Minibinder design against the abscisic acid receptor PYL4

The target was the abscisic acid receptor PYL4, from Pentapetalae.

Target sequence: MPVNPPKSSLLLHRINNVNTATNTIATATANMLCQKEQLQFQKRFPATWSTPVPDAVARHHTLVVGPNQCCSSVVQQIAAPVSTVWSVVRRFDNPQAYKHFVKSCHVINGDGDVGTLREVHVISGLPAGRSTERLEILDDERHVISFSVIGGDHRLANYRSVTTLHPSPAGNGTVVVESYVVDVPPGNTNEDTCVFVDTIVKCNLQSLAQTAENLTRRNNNNHSSNNSSISSNNNGPIRSCSVLE

Starting binder sequence: EEDDEDEEDEEIDEKINKKRIKMLKLLIILYFFEPDPDESEEEKKKFRRRLRRRMRESFSELKQLAKERGDDNENDEELLEAFEEVLELLEED

Computed backbone of the complex, before any changes:
Amino acid sequence: MPVNPPKSSLLLHRINNVNTATNTIATATANMLCQKEQLQFQKRFPATWSTPVPDAVARHHTLVVGPNQCCSSVVQQIAAPVSTVWSVVRRFDNPQAYKHFVKSCHVINGDGDVGTLREVHVISGLPAGRSTERLEILDDERHVISFSVIGGDHRLANYRSVTTLHPSPAGNGTVVVESYVVDVPPGNTNEDTCVFVDTIVKCNLQSLAQTAENLTRRNNNNHSSNNSSISSNNNGPIRSCSVLE
Amino acid sequence: EEDDEDEEDEEIDEKINKKRIKMLKLLIILYFFEPDPDESEEEKKKFRRRLRRRMRESFSELKQLAKERGDDNENDEELLEAFEEVLELLEED
Repeated sequence: MPVNPPKSSLLLHRINNVNTATNTIATATANMLCQKEQLQFQKRFPATWSTPVPDAVARHHTLVVGPNQCCSSVVQQIAAPVSTVWSVVRRFDNPQAYKHFVKSCHVINGDGDVGTLREVHVISGLPAGRSTERLEILDDERHVISFSVIGGDHRLANYRSVTTLHPSPAGNGTVVVESYVVDVPPGNTNEDTCVFVDTIVKCNLQSLAQTAENLTRRNNNNHSSNNSSISSNNNGPIRSCSVLE
Repeated sequence: EEDDEDEEDEEIDEKINKKRIKMLKLLIILYFFEPDPDESEEEKKKFRRRLRRRMRESFSELKQLAKERGDDNENDEELLEAFEEVLELLEED
């Protein structure tokens, strides 16, 4: 008789309760499990962040976790204005602008609104070649973007993520919060999956920081040299950021 | 003016980005490795050990490049800590 982890049983009860008309019960059950997850979520924020995390932020990052799934959140501070960071993150058709494992991306269906499908091709030498992903949320006012993996030749089954951007309370920067849920692949543990995916997400968000900070620096440097932008010196964002499609 | 400094910074940044990508590739291969059903447990262990060795080598090179760039890059330090945590998990095998 295998001993199932107690947390797996609790998650199943939460899912069953959500199917009833009592969202209050589902919220109460989620709060019992979520208190542990909320403590972990709050600890991921820098010490300078306001505590508790505002409800508007937390609402987007409270993910439903199935019995064989793991979830986590990564928080990244970026020394760039929210509008600059958003200009990069919001481009569902151009994840390669900051995700270095992405070789190329093209839109299969849709016009950039919710429901748009993209096909992402990854760099060579990986055990996967492509991912098909659907845009679930694009809220330019609140700076929320979310997508789901719906297909591909990789092992990140049922991956869903949400990314939100917030002004840094300490200054002229941005705090990026990215949360995800994904199936635990056969042969892996919950811990292994979370550590590996967290590291990948952290690497992507560090690259986002580099991209956005470079854009901010170049914008400041190029203010007075309007004509020399043709000379191609240079720091050209095209060369270093691969912003082109 | 700033052309020479920008070129040197970009060259170091490119080297760092290449090593980050190599580390990320090795991490993805290690995480997404699906063993051949015909491979023995010893062959699977040898493959994982080879990947860990490659990651350690690339990690050491990345640390050296970050040191060469300077100690004012907090993002480099945070990413190096993340990779070090992954390497520590892998050594528990």

All structures and binding outcomes described here were computed, and none was measured.

Trial 1 combined R20S, Y31S and F32Y, and came out far behind the starting design in the prediction. The variant could not be placed reliably on the target. In the starting binder, Tyr31 on helix 1 had rested against the target's Pro185, Asn188, Thr193 and Phe196, and Phe32 against its Arg155 and Leu156. Serine is too small to fill a tyrosine's space, a plausible cause, though the edits were not separated.

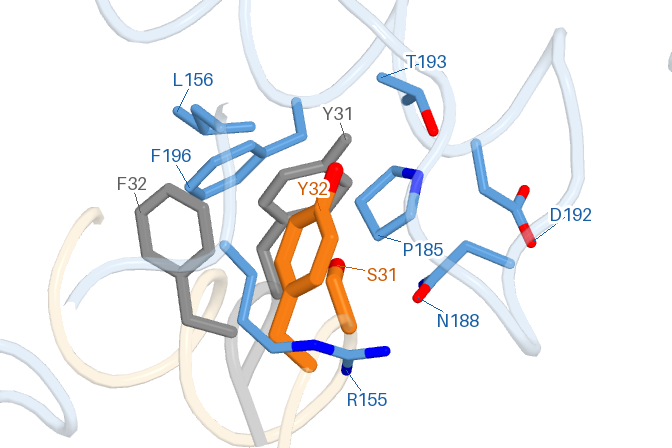
F32Y and Y31S near the target's Arg155, Leu156 and Phe196, with old side chains in gray, new ones in orange and target residues in blue. Each close-up shows one of several predicted models, with close polar atoms joined by dashes; the text follows the consensus of the predictions, so the two can differ.

Trial 2, I21N with L79K, gave a much poorer predicted binder, again without a dependable pose. The binder's Ile21 had touched the target's His100, and Leu79 on helix 3 had touched the target's Cys203. Both edits put polar groups in place of hydrocarbon, which may have weakened the interface or the packing between the binder's helices.

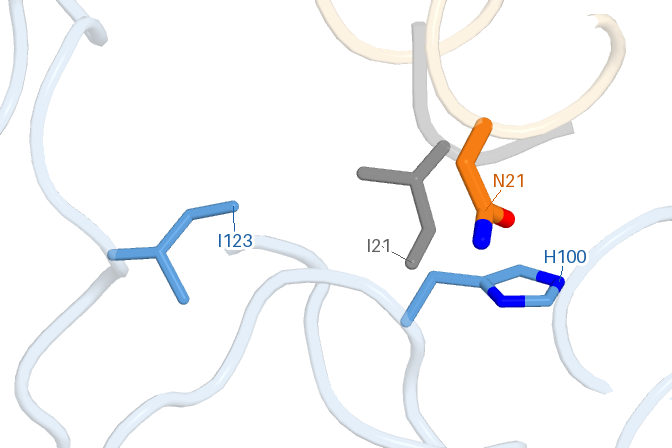
I21N beside the target's His100 and Ile123.

Trial 3 paired E10Y with Y31N and fell far behind in the prediction. No reliable complex emerged. The binder's Glu10 had made no lasting target contact, so suspicion falls mainly on position 31, where a small polar side chain had once more replaced the ring.

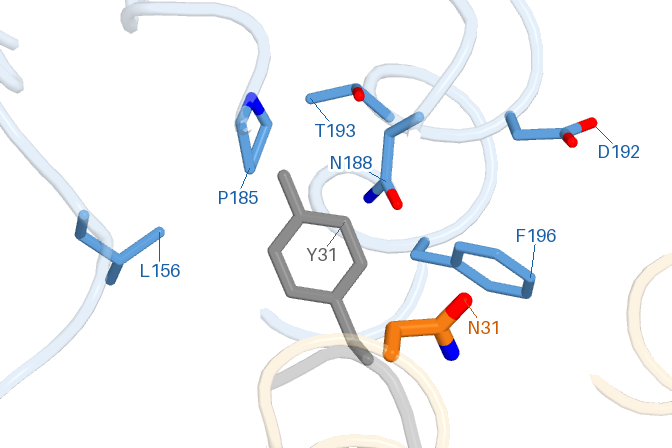
Y31N among the target's Leu156, Pro185, Thr193 and Phe196.

In trial 4, E34D, E78Q and F83Y produced a poorer predicted binder. The binder's loop residue Glu34 had formed a salt bridge with the target's Arg155, which the shorter aspartate only grazed. Gln78 lost a faint contact with the target's Lys202 and Gln206, while Tyr83 still met the target's Thr199. The binder's Asn75 also stopped resting against the target's Gln206. These small losses may have added up.

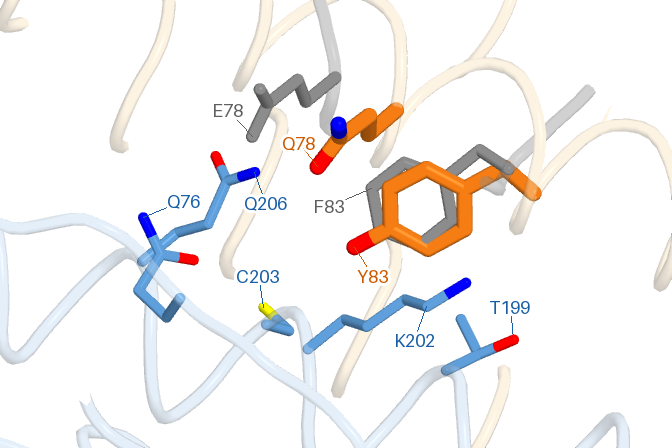
F83Y and E78Q near the target's Thr199, Lys202 and Gln206.

Trial 5 made I28V, Y31W and N75I, and the variant came out behind in the prediction. The binder's Val28 reached the target's Pro127 and Phe196 as well as Leu126. Trp31 occupied the tyrosine's site but lacked its hydrogen bond to the target's Thr193, and Ile75 gave up a hydrogen bond to the target's Gln76 while gaining a backbone one with Gln206. With gains and losses mixed, the contacts did not single out a cause.

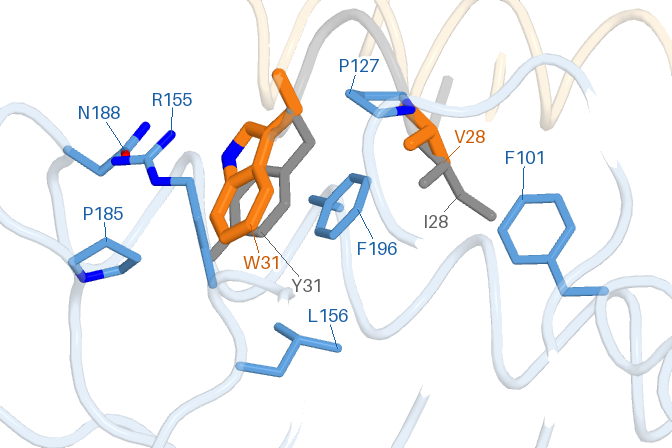
Y31W and I28V near the target's Pro127, Arg155 and Phe196.

Trial 6, D6E alone, came out about level with the starting design in the prediction. Neither acidic side chain held a contact with the target. The binder's Tyr31 exchanged some packing for a hydrogen bond to the target's Asn188, to no apparent effect, and the edit was not kept.

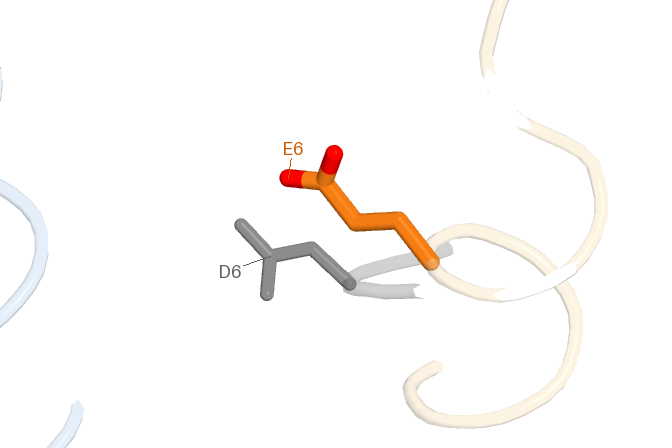
D6E, with the old binder laid onto the new pose and no target residue close enough to draw.

With E14P, trial 7 yielded a poorer predicted binder. Position 14 of the binder had no steady target contact before or after, yet the pose moved. Proline lacks the backbone hydrogen that a helix needs, so it probably disturbed helix 1, which carried much of the interface.

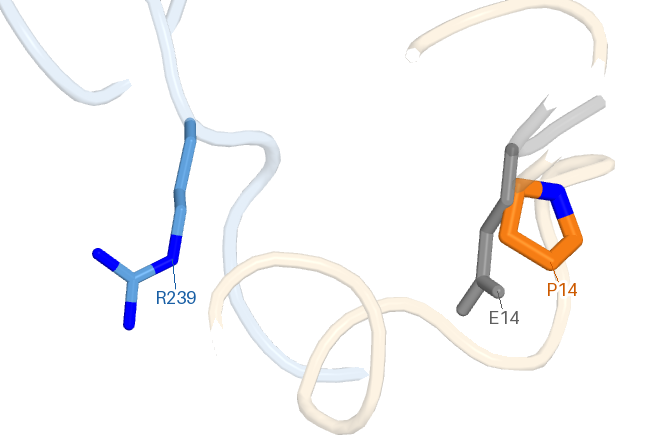
E14P with the target's Arg239.

Trial 8 introduced E85R and came out far ahead in the prediction. Glu85 on the binder's helix 3 had made no steady contact, whereas the arginine lay against the target's Val195. The target's acidic Glu191 and Asp192 are close by, so reversing the charge probably turned repulsion into attraction as well. This variant became the current lead.

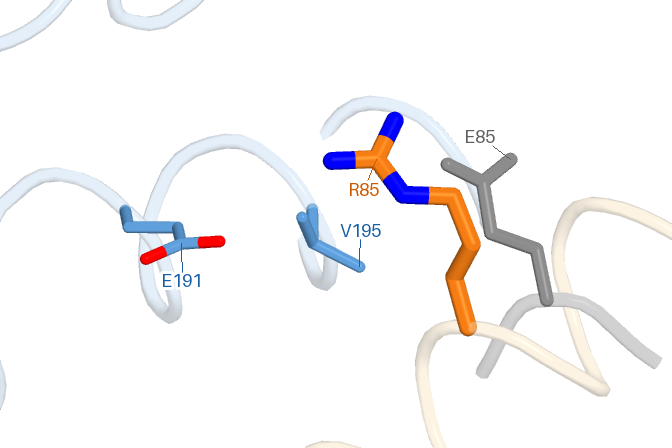
E85R beside the target's Glu191 and Val195.

Trial 9 added Y31F and E34P, giving a better predicted binder than the current lead. The binder's Phe31 kept the backbone hydrogen bond to the target's Arg155 and the contacts with Pro185, Thr193 and Phe196, and also reached Leu156 and Val197. A ring without a hydroxyl may suit this largely nonpolar pocket better. The binder's Pro34 lost the salt bridge but stayed against the target's Arg155, and may have stiffened the loop. Neither edit was tested alone, and both were carried forward.

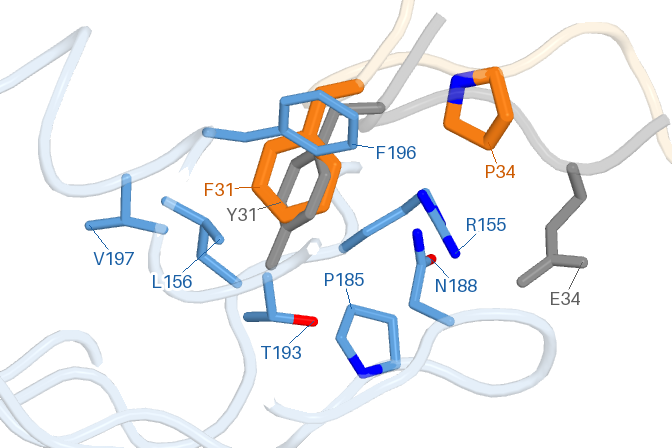
Y31F and E34P near the target's Arg155, Leu156, Phe196 and Val197.

Trial 10 tried L24E, F31N and P34A, which left the design far behind the current lead in the prediction. In the binder, Glu24 retained the target's Cys203 but lost Phe101 and Ile200, Asn31 held only the target's Phe196, and Ala34 hardly reached the target's Arg155. An underfilled pocket and a charge in nonpolar surroundings could both have contributed.

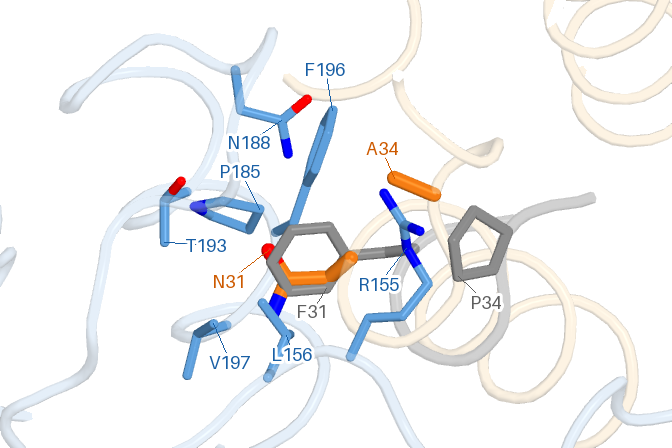
F31N and P34A near the target's Arg155, Pro185 and Phe196.

R20F, N75D and L89I, in trial 11, made little difference to predicted binding. The binder's Phe20 lost the arginine's contacts with the target's Cys203, Gln206 and Ser207, while its Leu79 gained contacts in the same region, perhaps compensating. Asp75 preserved the hydrogen bonds to the target's Gln76 and Gln206, and Ile89 covered the target's Asp192, Val195 and Phe196 as leucine had. The current lead stayed.

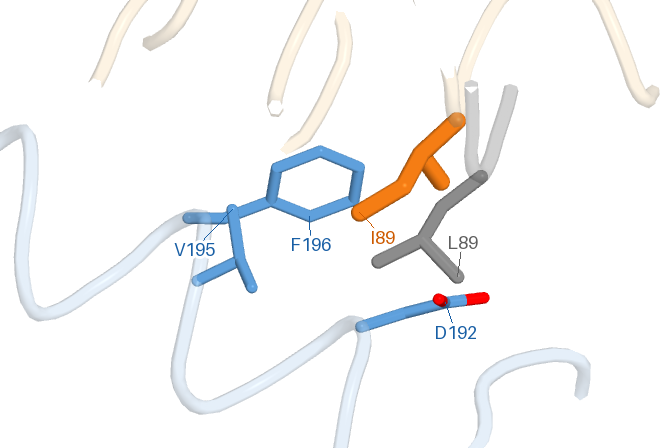
L89I against the target's Asp192, Val195 and Phe196.

Trial 12 brought together K25H, L79Y and F83L, and was a far poorer predicted binder. Its position on the target was uncertain. The binder's Lys25 had touched the target's Ile123, and its Phe83 the target's Thr199 and Cys203, with Leu79 only brushing the surface. Changing the bulk of two neighbors on helix 3 may have upset its fit, but the histidine could also have been responsible.

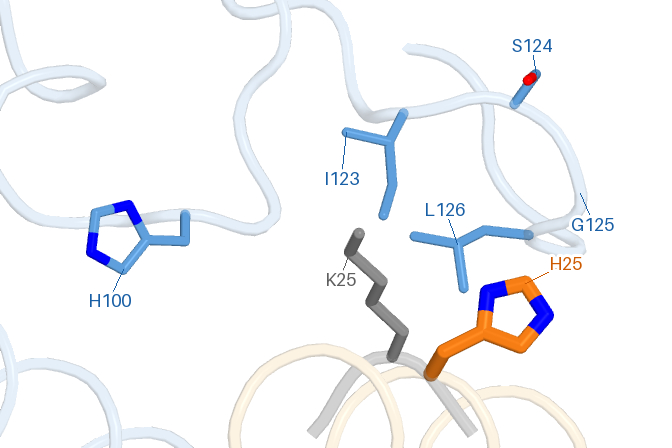
K25H near the target's His100, Ile123 and Leu126.

In trial 13, N75D and E78D finished roughly even with the current lead in the prediction and were not adopted. The binder's Asp75 again kept the asparagine's hydrogen bonds. The shorter Asp78 lost the salt bridge to the target's Lys202, which suggests that this ion pair contributed little.

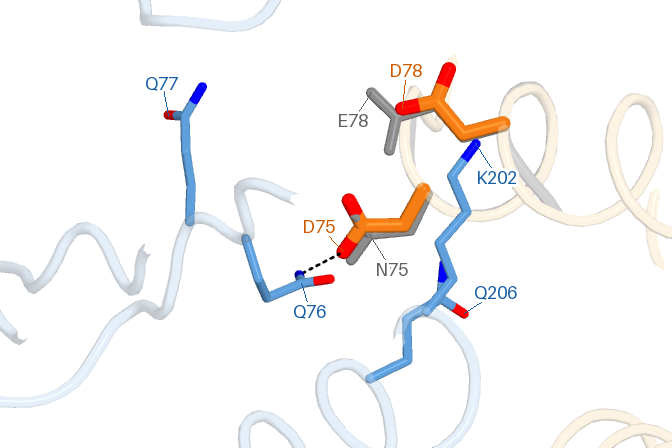
N75D and E78D near the target's Gln76, Lys202 and Gln206.

Trial 14, L24A plus L89M, came out far behind in the prediction. The binder's Ala24 still touched the target's Phe101 but no longer reached Ile200 or Cys203, and Met89 kept the target's Val195 and Phe196 but lost Asp192. The pose shifted, and the binder's Phe31 drew away from the target's Val197. A cavity left at position 24 is a likely explanation, although the methionine was not tested separately.

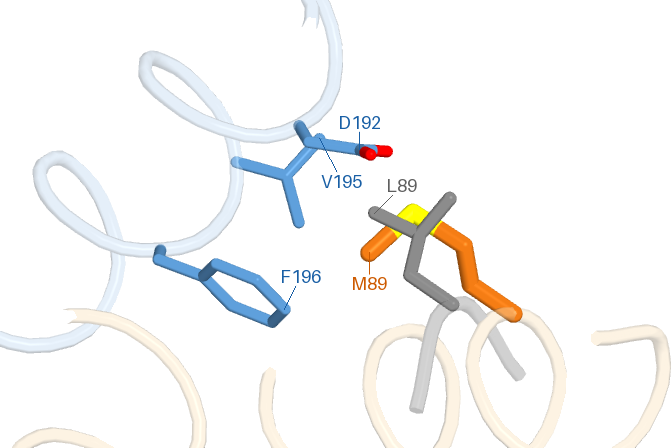
L89M near the target's Asp192, Val195 and Phe196.

Trial 15 combined L24Q, F32V and K63E into a better predicted binder. The binder's Gln24 stayed against the target's Phe101 and Cys203 and formed hydrogen bonds to Asn204 and the backbone of Ile200. Glutamine fills more space than alanine and, unlike glutamate, is neutral and can donate hydrogen bonds, which may explain its fit. Val32 kept the phenylalanine's contacts with the target's His154 and Leu156 and the backbone hydrogen bond with Arg155. Glu63 on helix 2, like the lysine before it, stayed clear of the target. Their separate effects were unknown, and all three entered the current lead.

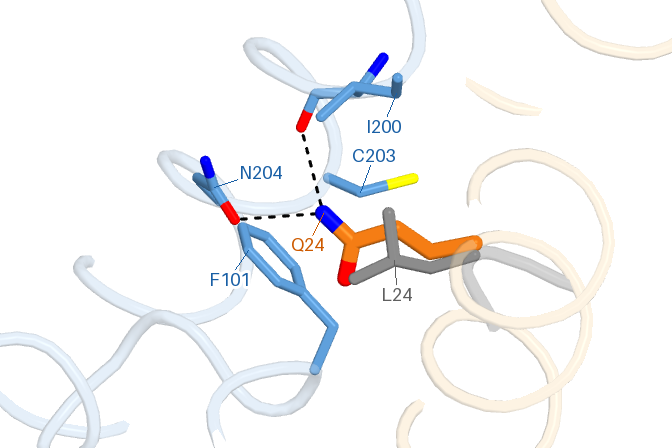
L24Q among the target's Phe101, Ile200, Cys203 and Asn204.

After P35S and D36Y in trial 16, the design dropped far behind the current lead in the prediction. No trustworthy pose was found. The binder's Asp36 had leaned on the target's Leu126, while Pro35 had no steady contact. Removing a rigid proline and adding a bulky ring may have reshaped the loop after helix 1.

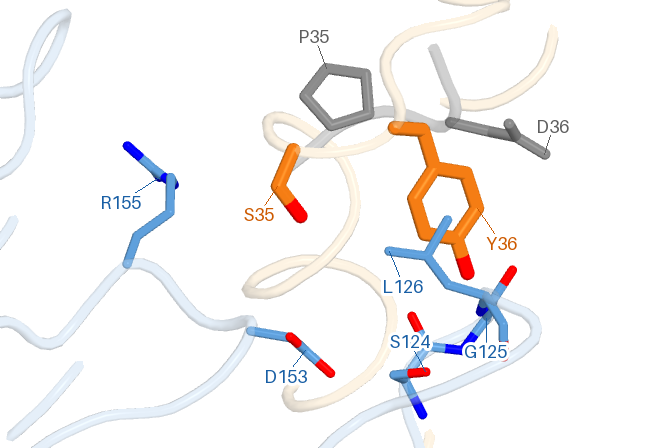
P35S and D36Y near the target's Ser124, Leu126 and Arg155, with the variant laid onto the earlier design's pose.

Trial 17 made F33T and E78L, with predicted binding about unchanged. The binder's Phe33 had spanned the target's Val122, Ser124, Gly129, Asp153 and His154, but threonine touched only Ser124. Leu78 could not keep the salt bridge to the target's Lys202. The contacts did not explain why these losses cost so little, and the edits were not retained.

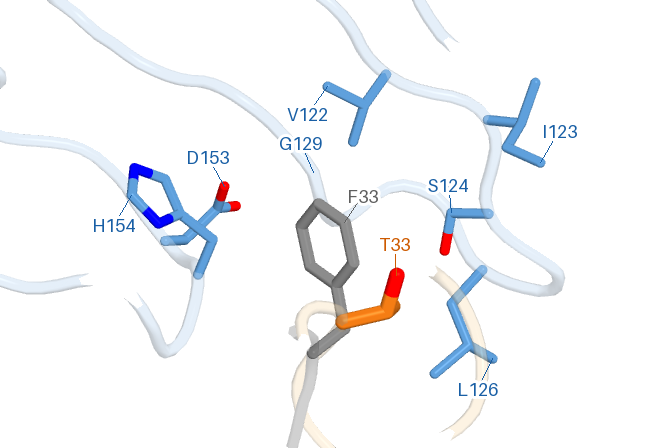
F33T near the target's Val122, Ser124, Asp153 and His154.

Trial 18, K25R with N75Q, was neither a clearly better nor a clearly poorer predicted binder. The binder's Arg25 remained against the target's Phe101 and Ile123 and added a hydrogen bond to the backbone of His100. Gln75 kept its bond to the target's Gln76 but let go of Gln206. Gain and loss may have cancelled, and the current lead stood.

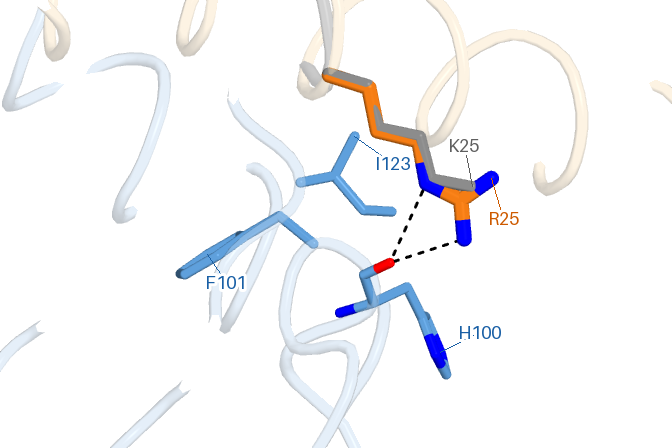
K25R beside the target's His100, Phe101 and Ile123.

The best design overall was the one from trial 15, carrying L24Q, Y31F, F32V, E34P, K63E and E85R. It was a far better predicted binder than the starting design and had a confidently modelled interface, in which its Arg85 formed a salt bridge with the target's Glu191.

Final binder sequence: EEDDEDEEDEEIDEKINKKRIKMQKLLIILFVFPPDPDESEEEKKKFRRRLRRRMRESFSELEQLAKERGDDNENDEELLEAFERVLELLEED

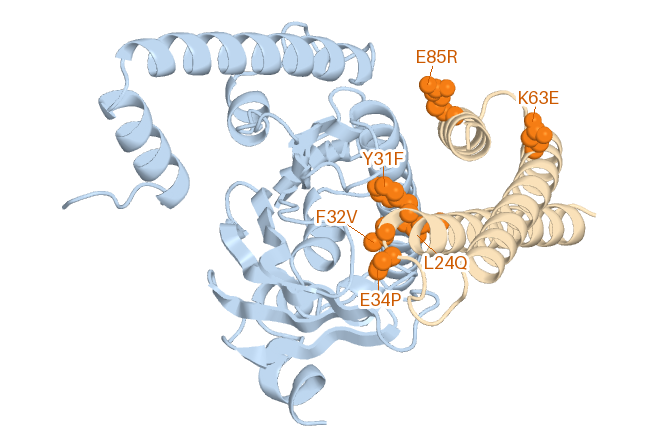
The whole final complex, with the target in pale blue, the binder in pale orange and side chains that differ from the start as orange spheres.

The predictions favor a binder that lays helices 1 and 3 along the target's helix from Glu191 to Gln210 and reaches into the neighboring loops. Binder position 31 appears to want an aromatic ring, with phenylalanine in the best design, in the pocket lined by the target's Leu156, Pro185, Phe196 and Val197. Backbone hydrogen bonds from positions 31 and 32 hold the target's Arg155, and valine sufficed at 32. Position 24 seems to need a medium-sized neutral side chain, with glutamine able to bond to the target's Asn204. Arginine at 85, facing the target's Glu191 and Val195, was the only edit to improve predicted binding by itself. Nonpolar binder residues at 27, 28, 83, 86 and 89 cover the target's surface from Val195 to Cys203, while positions 20, 33, 75 and 78 tolerated some changes that cost contacts.

The predictions argue against proline at position 14 in the binder's helix 1. With less certainty, since the edits came in groups, they also disfavor small polar residues at 31, alanine or glutamate at 24, lysine or tyrosine at 79, and replacing Pro35 and Asp36 together.